# Reading a minibinder against thiol peroxidase, swap by swap

The target is thiol peroxidase.

Target sequence: MASITLKGNPVNTSGTLPEAGTAAKDFKFVRNDLSEVSLHTFAGKKKVLNIFPSVDTGTCAASVRRFNQEASKLDNTVVLNISADLPFAQARFCGAEGIKNCETVSTFRSSFGKDWGVQIVDSPLAGLLSRAVVTLSADNKILYVEQVSEIVNEPNYEAALASLK

Starting binder sequence: GARRRRLRRLWMEMAEIGLPRIKYLRGIESDEDAYEFLKGDMRYQAGKTGDEEMAEVVEEALEEFREEVRRRQ

Modelled complex:
């Protein structure tokens, strides 16, 4: 169980993120069109797992925009914007923000949050995901792991992207 | 058929999860107002598919979910 904060107030997660250097466990996610994808859907591509509580909170747009823009400059790299939001909330967000080619995936029917230790278990945000970043090699080896300790703060973009170079 | 029933159940599941989330995250107190917000989201997504059956299923799910929300009150 990781102890993090929301605007300085203690919040607990379901566990801790897996360690860099280990193989990522696969999970199923739901796309905006209600179809299903997994990490194996993106086999052969490097991946940024951009994990956050909800598209309806005030800070996710910056991370989605920044990773989408920066990852497009890297060869063979995709960004998965992962939240426990319902697919239709993610679709509204991408449309409202004008973010094209935005891969948002929903964990609303998935064990991802529990198994990766990022599900918030207390506070009004219980059931949603914490803010975290994980990067993966093309064969799903974990290269970089960051649990953001204060949910409203942005992740370390430079460190995450450097792991994929 | 079977596809239609699976889709209707999926949309009902999403509506049931979504209602309390919209209330909390958007600061909407009224179930009726939250339902209207959720309805807009569900219709928007269904419209993007261009799938006539999906649009019909969403409207059926919205009607059923509305009745369920009112019954709980």
């Amino acid at each position: 169980m990781a102890s993090i904060t929301l605007k300085g107030n203690p919040v607990n997660t379901s566990g801790t993120l897996p360690e860099a250097g280990t193989a990522a466990k696969d999970f199923k996610f739901v796309r905006n069109d209600l179809s299903e994808v997994s990490l194996h859907t993106f086999a052969g591509k490097k991946k940024v797992l951009n994990i956050f509580p909800s598209v309806d909170t005030g800070t996710c747009a910056a991370s989605v925009r920044r990773f989408n823009q920066e990852a497009s400059k890297l060869d063979n790299t995709v960004v998965l914007n992962i939240s426990a939001d319902l697919p239709f909330a993610q679709a509204r967000f991408c449309g409202a923000e004008g973010i094209k080619n935005c891969e948002t995936v929903s964990t609303f029917r998935s064990s991802f949050g529990k198994d990766w230790g990022v599900q918030i278990v207390d506070s009004p945000l219980a059931g949603l995901l914490s803010r975290a970043v994980v990067t993966l090699s093309a064969d799903n080896k974990i290269l970089y792991v960051e649990q953001v300790s204060e949910i409203v703060n942005e992740p370390n973009y430079e460190a995450a992207l450097a792991s994929l170079k | 058929g079977a596809r239609r029933r699976r889709l209707r159940r999926l949309w009902m599941e999403m509506a049931e999860i979504g209602l309390p989330r919209i209330k909390y995250l958007r600061g909407i107190e009224s179930d009726e107002d939250a339902y209207e917000f959720l309805k807009g989201d569900m219709r928007y997504q269904a419209g993007k598919t261009g799938d006539e059956e999906m649009a019909e299923v969403v409207e059926e799910a919205l009607e059923e979910f509305r009745e369920e929300v009112r019954r709980r009150q």

All structures and outcomes here are computed predictions, with no affinity measurements behind them.

## Design 1: F37K

The starting binder is the first template, meaning the best design so far, and it has no reliable docked position. What happens when its Phe37, on helix 2, becomes lysine?

Result: The swap is predicted to be neutral and is not kept. The binder's placement remains uncertain.

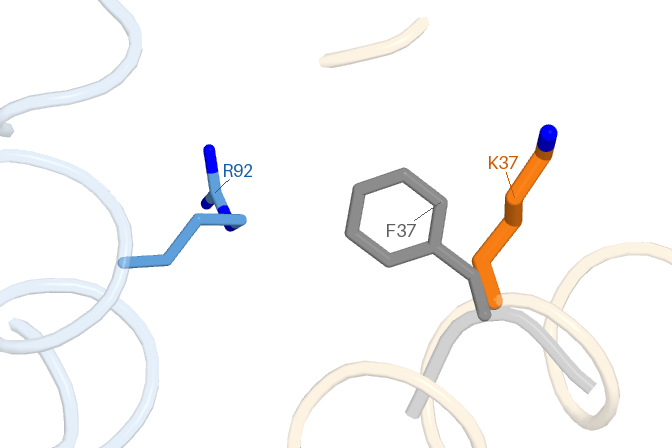
F37K near target Arg92, with the old side chain gray, the new one orange and the target blue. Throughout, dashed lines are the polar contacts of just the one model drawn; the text goes by what most predictions agree on, which may be fewer bonds.

## Design 2: M14T

Binder Met14, on helix 1, likewise has no assignable partners. How does a short, polar threonine fare there?

Result: The calculation disfavors it, so methionine stays. Neither version docks reliably, leaving no contacts to explain why.

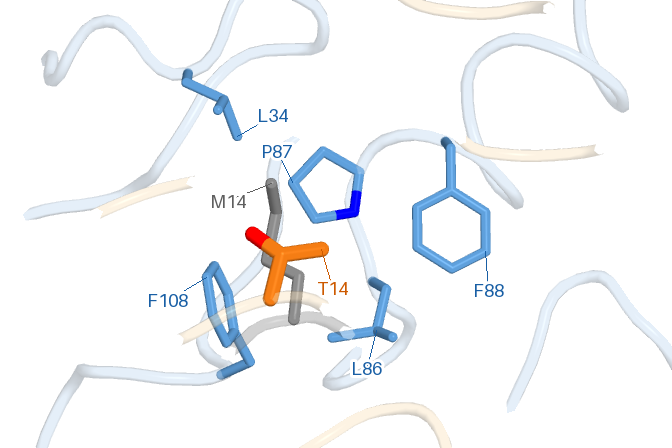
M14T with target Leu34, Leu86, Pro87, Phe88 and Phe108.

## Design 3: E63R

Does reversing the charge of binder Glu63, a helix 3 residue with no defined contacts, matter?

Result: The modelled interaction is about the same and still has no settled geometry. The template stands.

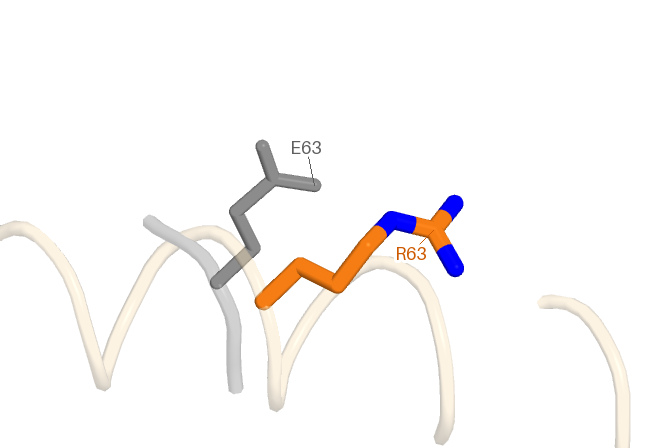
E63R, with no target residue close enough to draw.

## Design 4: D51E

Binder Asp51 lies in a loop, its partners unknown. What does a slightly longer acid do?

Result: Glutamate is predicted to be neutral and is set aside. Docking remains unresolved.

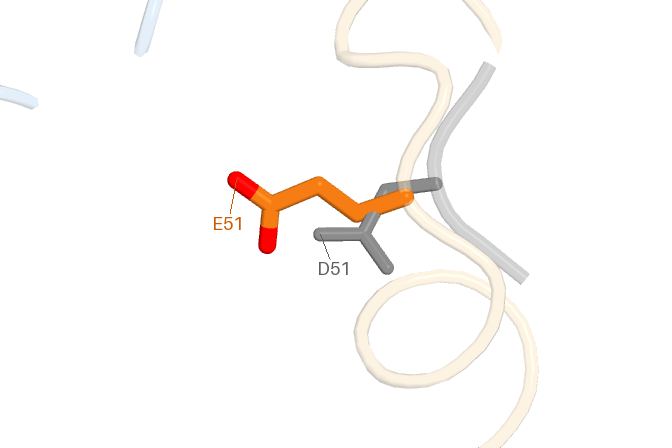
D51E, with no target residue within drawing range.

## Design 5: G18V

What if binder Gly18, on helix 1 and without established contacts, gains a branched side chain?

Result: The modelled interaction gets weaker, and glycine stays. Without a dependable complex, the cause is unclear.

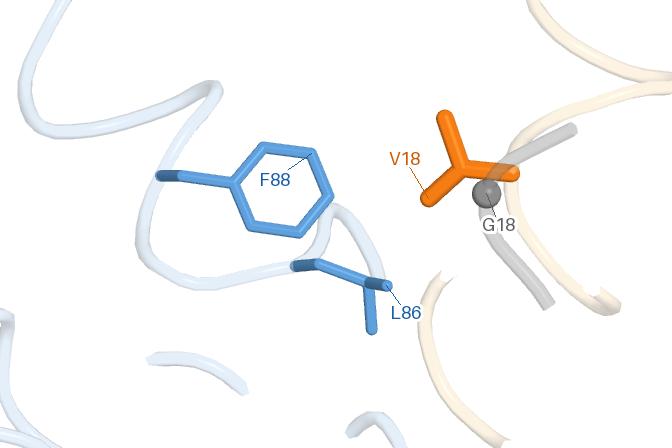
G18V beside target Leu86 and Phe88.

## Design 6: L10E/R21M

Binder Leu10 and Arg21, both on helix 1, have no defined partners either. What follows from making one acidic and the other nonpolar?

Result: The pair is predicted to be deleterious and is dropped. Placement is still uncertain, and neither swap can be singled out.

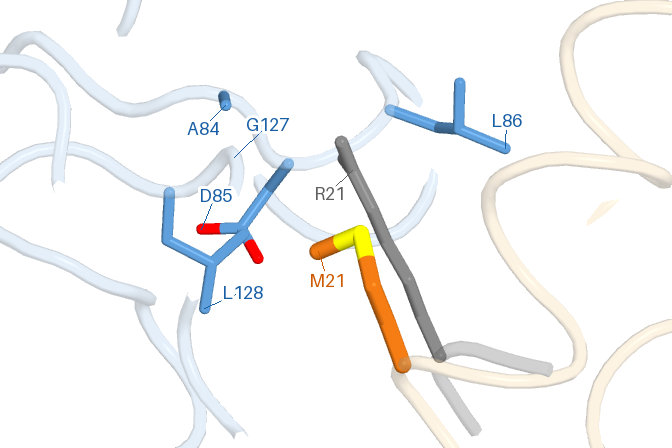
R21M with target Ala84, Asp85, Leu86, Gly127 and Leu128.

## Design 7: Q45F

Binder Gln45 is a polar helix 2 residue with no assignable contacts. How does an aromatic ring compare?

Result: The calculation strongly favors it, and this design becomes the template. The binder now docks in a defined way, with Phe45 against target Asn32, Leu34, Pro87, Phe88 and Ala91. Covering this largely nonpolar patch probably gives it an anchor.

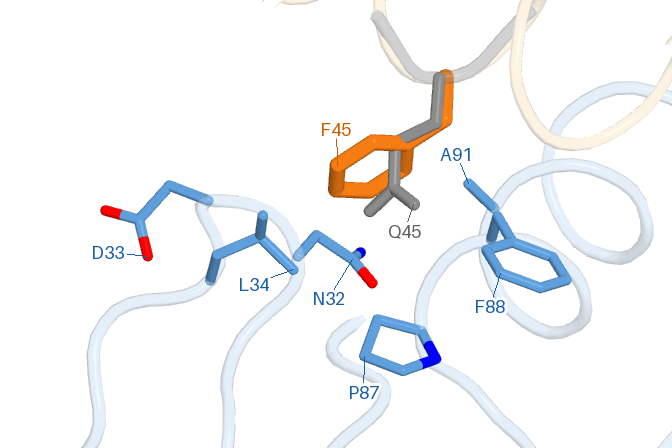
Q45F among target Asn32, Asp33, Leu34, Pro87, Phe88 and Ala91.

## Design 8: T49I

One turn along helix 2, binder Thr49 makes no consistent contact with the target. Does isoleucine behave differently?

Result: The swap is predicted to be beneficial and joins the template. Ile49 rests against target Asp33 and Leu34, plausibly extending the nonpolar patch, although binder Tyr44 loses touch with target Arg92.

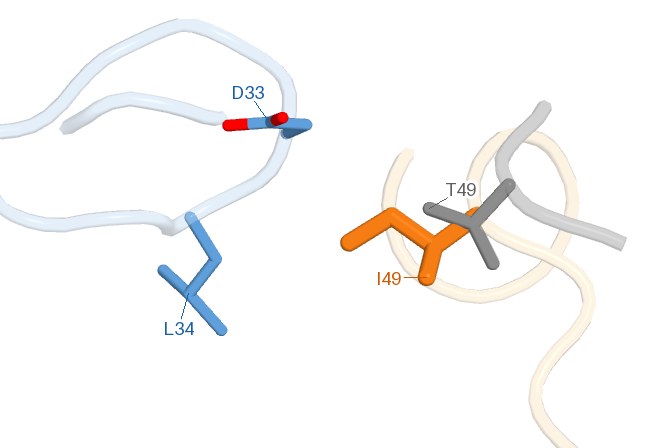
T49I beside target Asp33 and Leu34.

## Design 9: E13D

Binder Glu13, on helix 1, forms a salt bridge with target Arg109. What if the acid is shortened?

Result: The modelled interaction changes little, and Glu13 stays. Aspartate makes no lasting target contact, which suggests that the bridge contributes little.

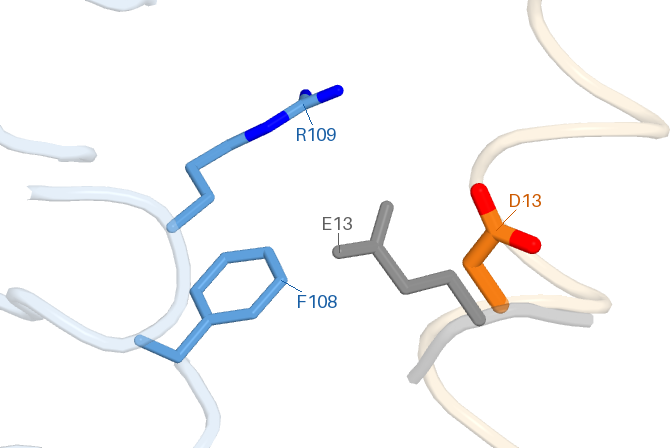
E13D near target Phe108 and Arg109.

## Design 10: W11L/F45A

Binder Trp11, on helix 1, touches target Leu34 and Phe88, part of the patch that binder Phe45 covers. What happens when both aromatics shrink?

Result: The modelled interaction gets much weaker, so both swaps are discarded. Leu11 and Ala45 reach only target Phe88. Other contacts rearrange, with binder Leu10, Ile17 and Leu38 leaving target Leu34, Phe108 and Phe88, respectively. Lost hydrophobic burial is the likely cause, though each swap's share is unknown.

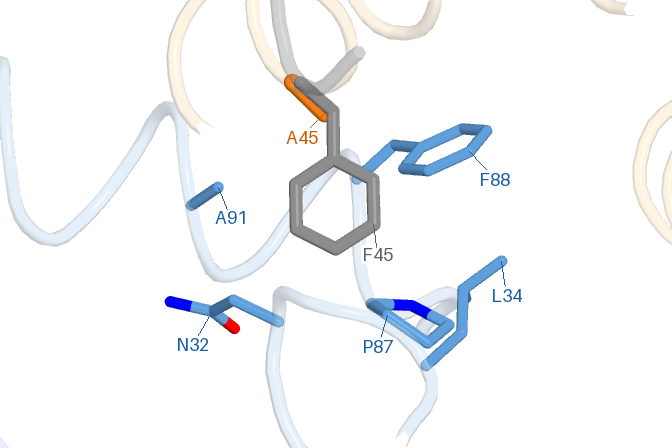
F45A with target Asn32, Leu34, Pro87, Phe88 and Ala91.

## Design 11: D41Y

Binder Asp41, on helix 2, lies against target Phe88 and forms a salt bridge with target Arg92. How does tyrosine fare here?

Result: It is predicted to be strongly deleterious, and Asp41 stays. The binder no longer docks reliably, perhaps because the charge pair is gone or the ring is too bulky.

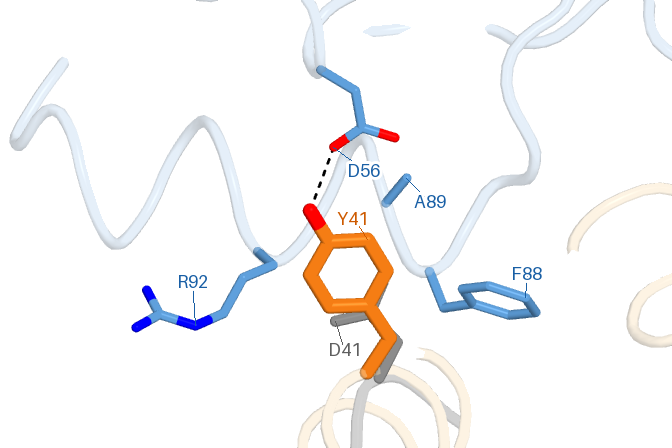
D41Y with target Asp56, Phe88, Ala89 and Arg92.

## Design 12: Y24R/F45L

Binder Tyr24, on helix 1, touches target Pro124 and Leu125, while binder Phe45 covers the patch around target Leu34 and Phe88. What do arginine and leucine do in their places?

Result: The modelled interaction gets stronger, and both swaps enter the template. Arg24 hydrogen-bonds to the backbone of target Ala126. Leu45 keeps target Leu34, Pro87 and Phe88 but gives up Asn32 and Ala91. Binder Glu13 also gains target Phe108, and binder Tyr44 regains target Arg92. Leucine seems large enough to cover the patch's center, but the credit cannot be divided between the swaps.

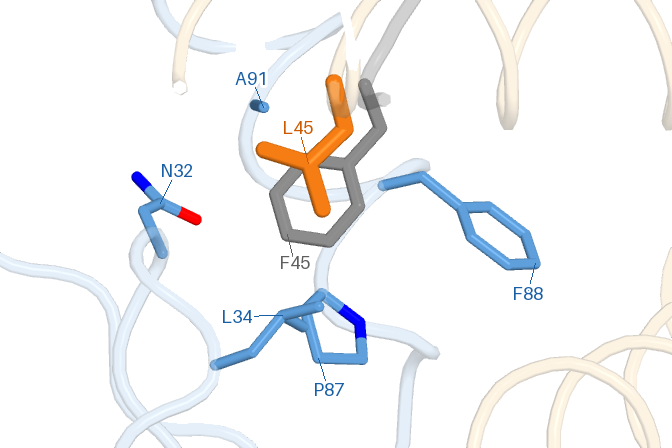
F45L with target Asn32, Leu34, Pro87, Phe88 and Ala91.

## Design 13: R24L/F37W

Binder Arg24 bonds to the backbone of target Ala126, and binder Phe37 leans on target Arg92. What if they become leucine and tryptophan?

Result: The pair is predicted to be neutral, leaving the template unchanged. Leu24 touches target Pro124, and Trp37 keeps Arg92. Nearby, binder Leu25 trades target Leu128 for Ser54, and some other packing is lost. Gains and losses may cancel.

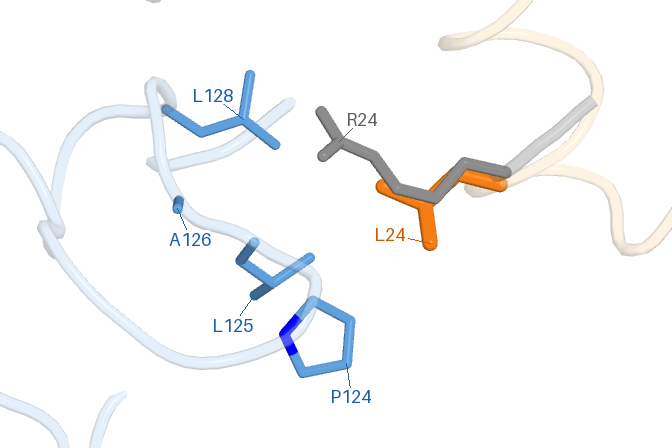
R24L near target Pro124, Leu125, Ala126 and Leu128.

## Design 14: D41F

Binder Asp41 still contacts target Phe88 and pairs with target Arg92. How does phenylalanine, a ring without tyrosine's hydroxyl, compare?

Result: The calculation strongly disfavors it, and the defined docking again disappears. Asp41 stays. The shared outcome points to lost charge or added bulk, although these swaps cannot distinguish the two.

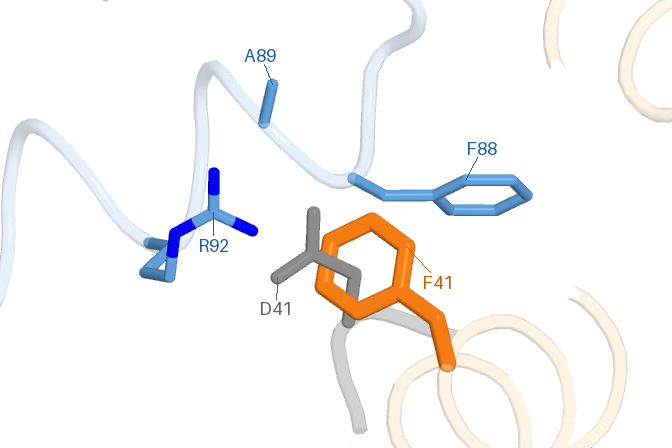
D41F with target Phe88, Ala89 and Arg92.

## Design 15: R24E

What happens when binder Arg24, the hydrogen-bond donor to target Ala126, has its charge reversed?

Result: The modelled interaction holds about steady, and arginine is retained. Glu24 only grazes target Pro124, so the backbone bond appears dispensable and is unlikely to explain the gain in design 12.

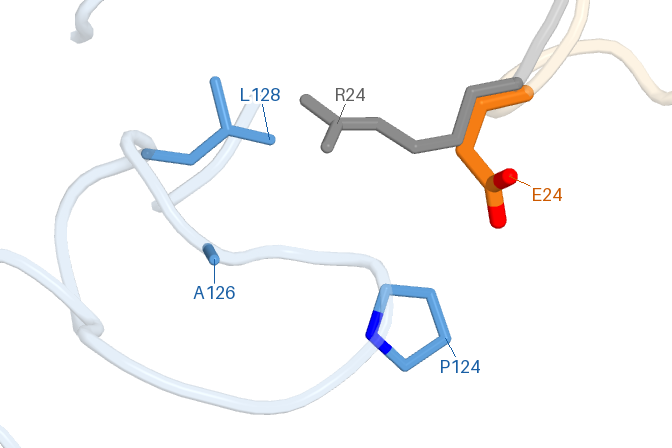
R24E near target Pro124, Ala126 and Leu128.

## Design 16: W11Y/M42F

Binder Trp11 spans target Leu34 and Phe88, and binder Met42 meets Phe88 from helix 2. What do tyrosine and phenylalanine offer instead?

Result: Together they are predicted to be deleterious, and neither is kept. Tyr11 retains only Leu34, while Phe42 still touches Phe88. The smaller ring at 11 may cover too little, or the rigid ring at 42 may fit less well than flexible methionine.

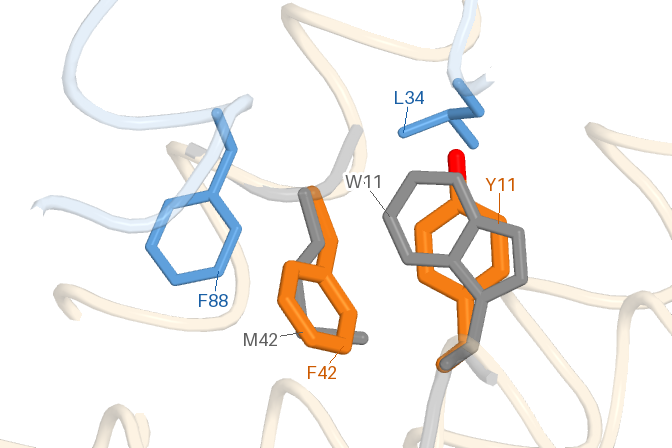
W11Y/M42F beside target Leu34 and Phe88.

## Design 17: E13W

Binder Glu13 now touches target Phe108 as well as pairing with target Arg109. What does a large aromatic side chain change?

Result: Tryptophan is predicted to be neutral and is not adopted. It lies against both residues, while binder Leu10 loses target Leu34. The new packing may simply offset what is given up.

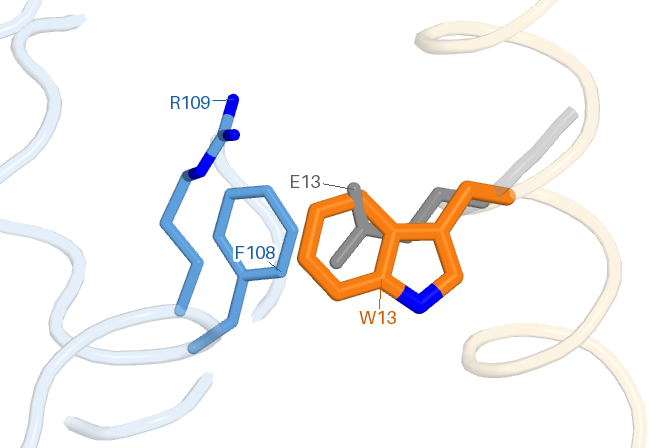
E13W with target Phe108 and Arg109.

## Design 18: E13L/I17V

On helix 1, binder Glu13 contacts target Phe108 and Arg109, and binder Ile17 contacts target Leu86 and Phe108. What if the first turns nonpolar and the second is trimmed?

Result: The calculation shows no clear preference, so the template stands. Leu13 keeps only Phe108, Val17 keeps only Leu86, and binder Trp11 loses target Phe88. This edge seems tolerant, and the salt bridge again looks optional.

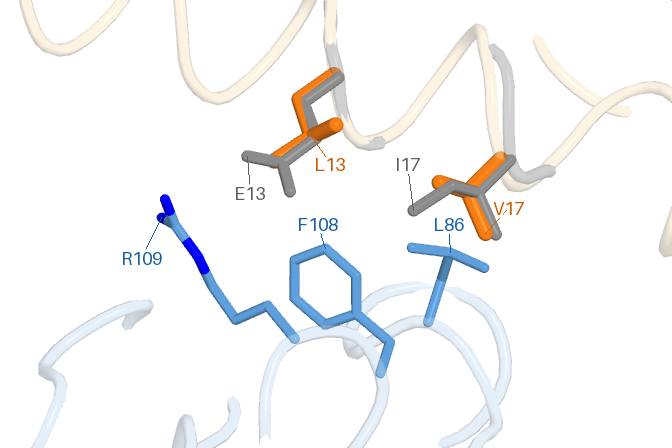
E13L/I17V with target Leu86, Phe108 and Arg109.

## The final template: Y24R/Q45L/T49I

Design 12 is the best overall, with a modelled interaction far stronger than that of the starting binder.

Final sequence: GARRRRLRRLWMEMAEIGLPRIKRLRGIESDEDAYEFLKGDMRYLAGKIGDEEMAEVVEEALEEFREEVRRRQ

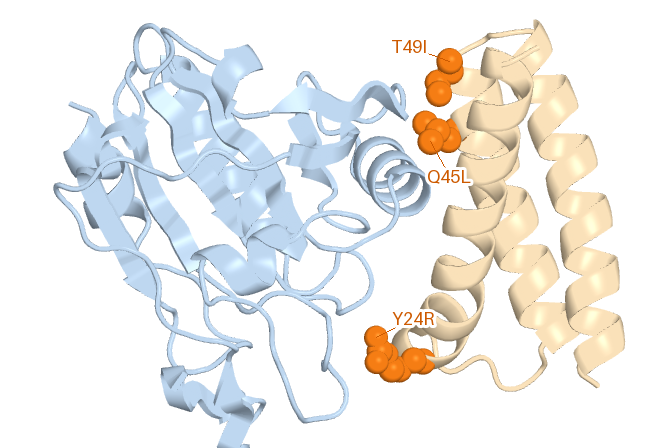
The final complex, with the target pale blue, the binder pale orange and the side chains changed by Y24R/Q45L/T49I as orange spheres.

## What this target wants from a binder

The predictions favor hydrophobic coverage of target Leu34, Pro87 and Phe88. Phenylalanine or leucine at binder position 45 supplies it, and isoleucine at 49 extends it. Binder Trp11, Met14 and Met42 meet the same surface and are best retained, although only Met14 is tested alone. Beside this patch, the calculation favors aspartate at binder position 41, paired with target Arg92.

Other polar contacts appear less important. Binder position 13 tolerates acidic, aliphatic and aromatic side chains, and position 24 accepts either charge.

The predictions argue most strongly against aromatic rings at binder position 41 and against shrinking 11 and 45 together. They also disfavor W11Y/M42F and, in the starting binder, M14T, G18V and L10E/R21M.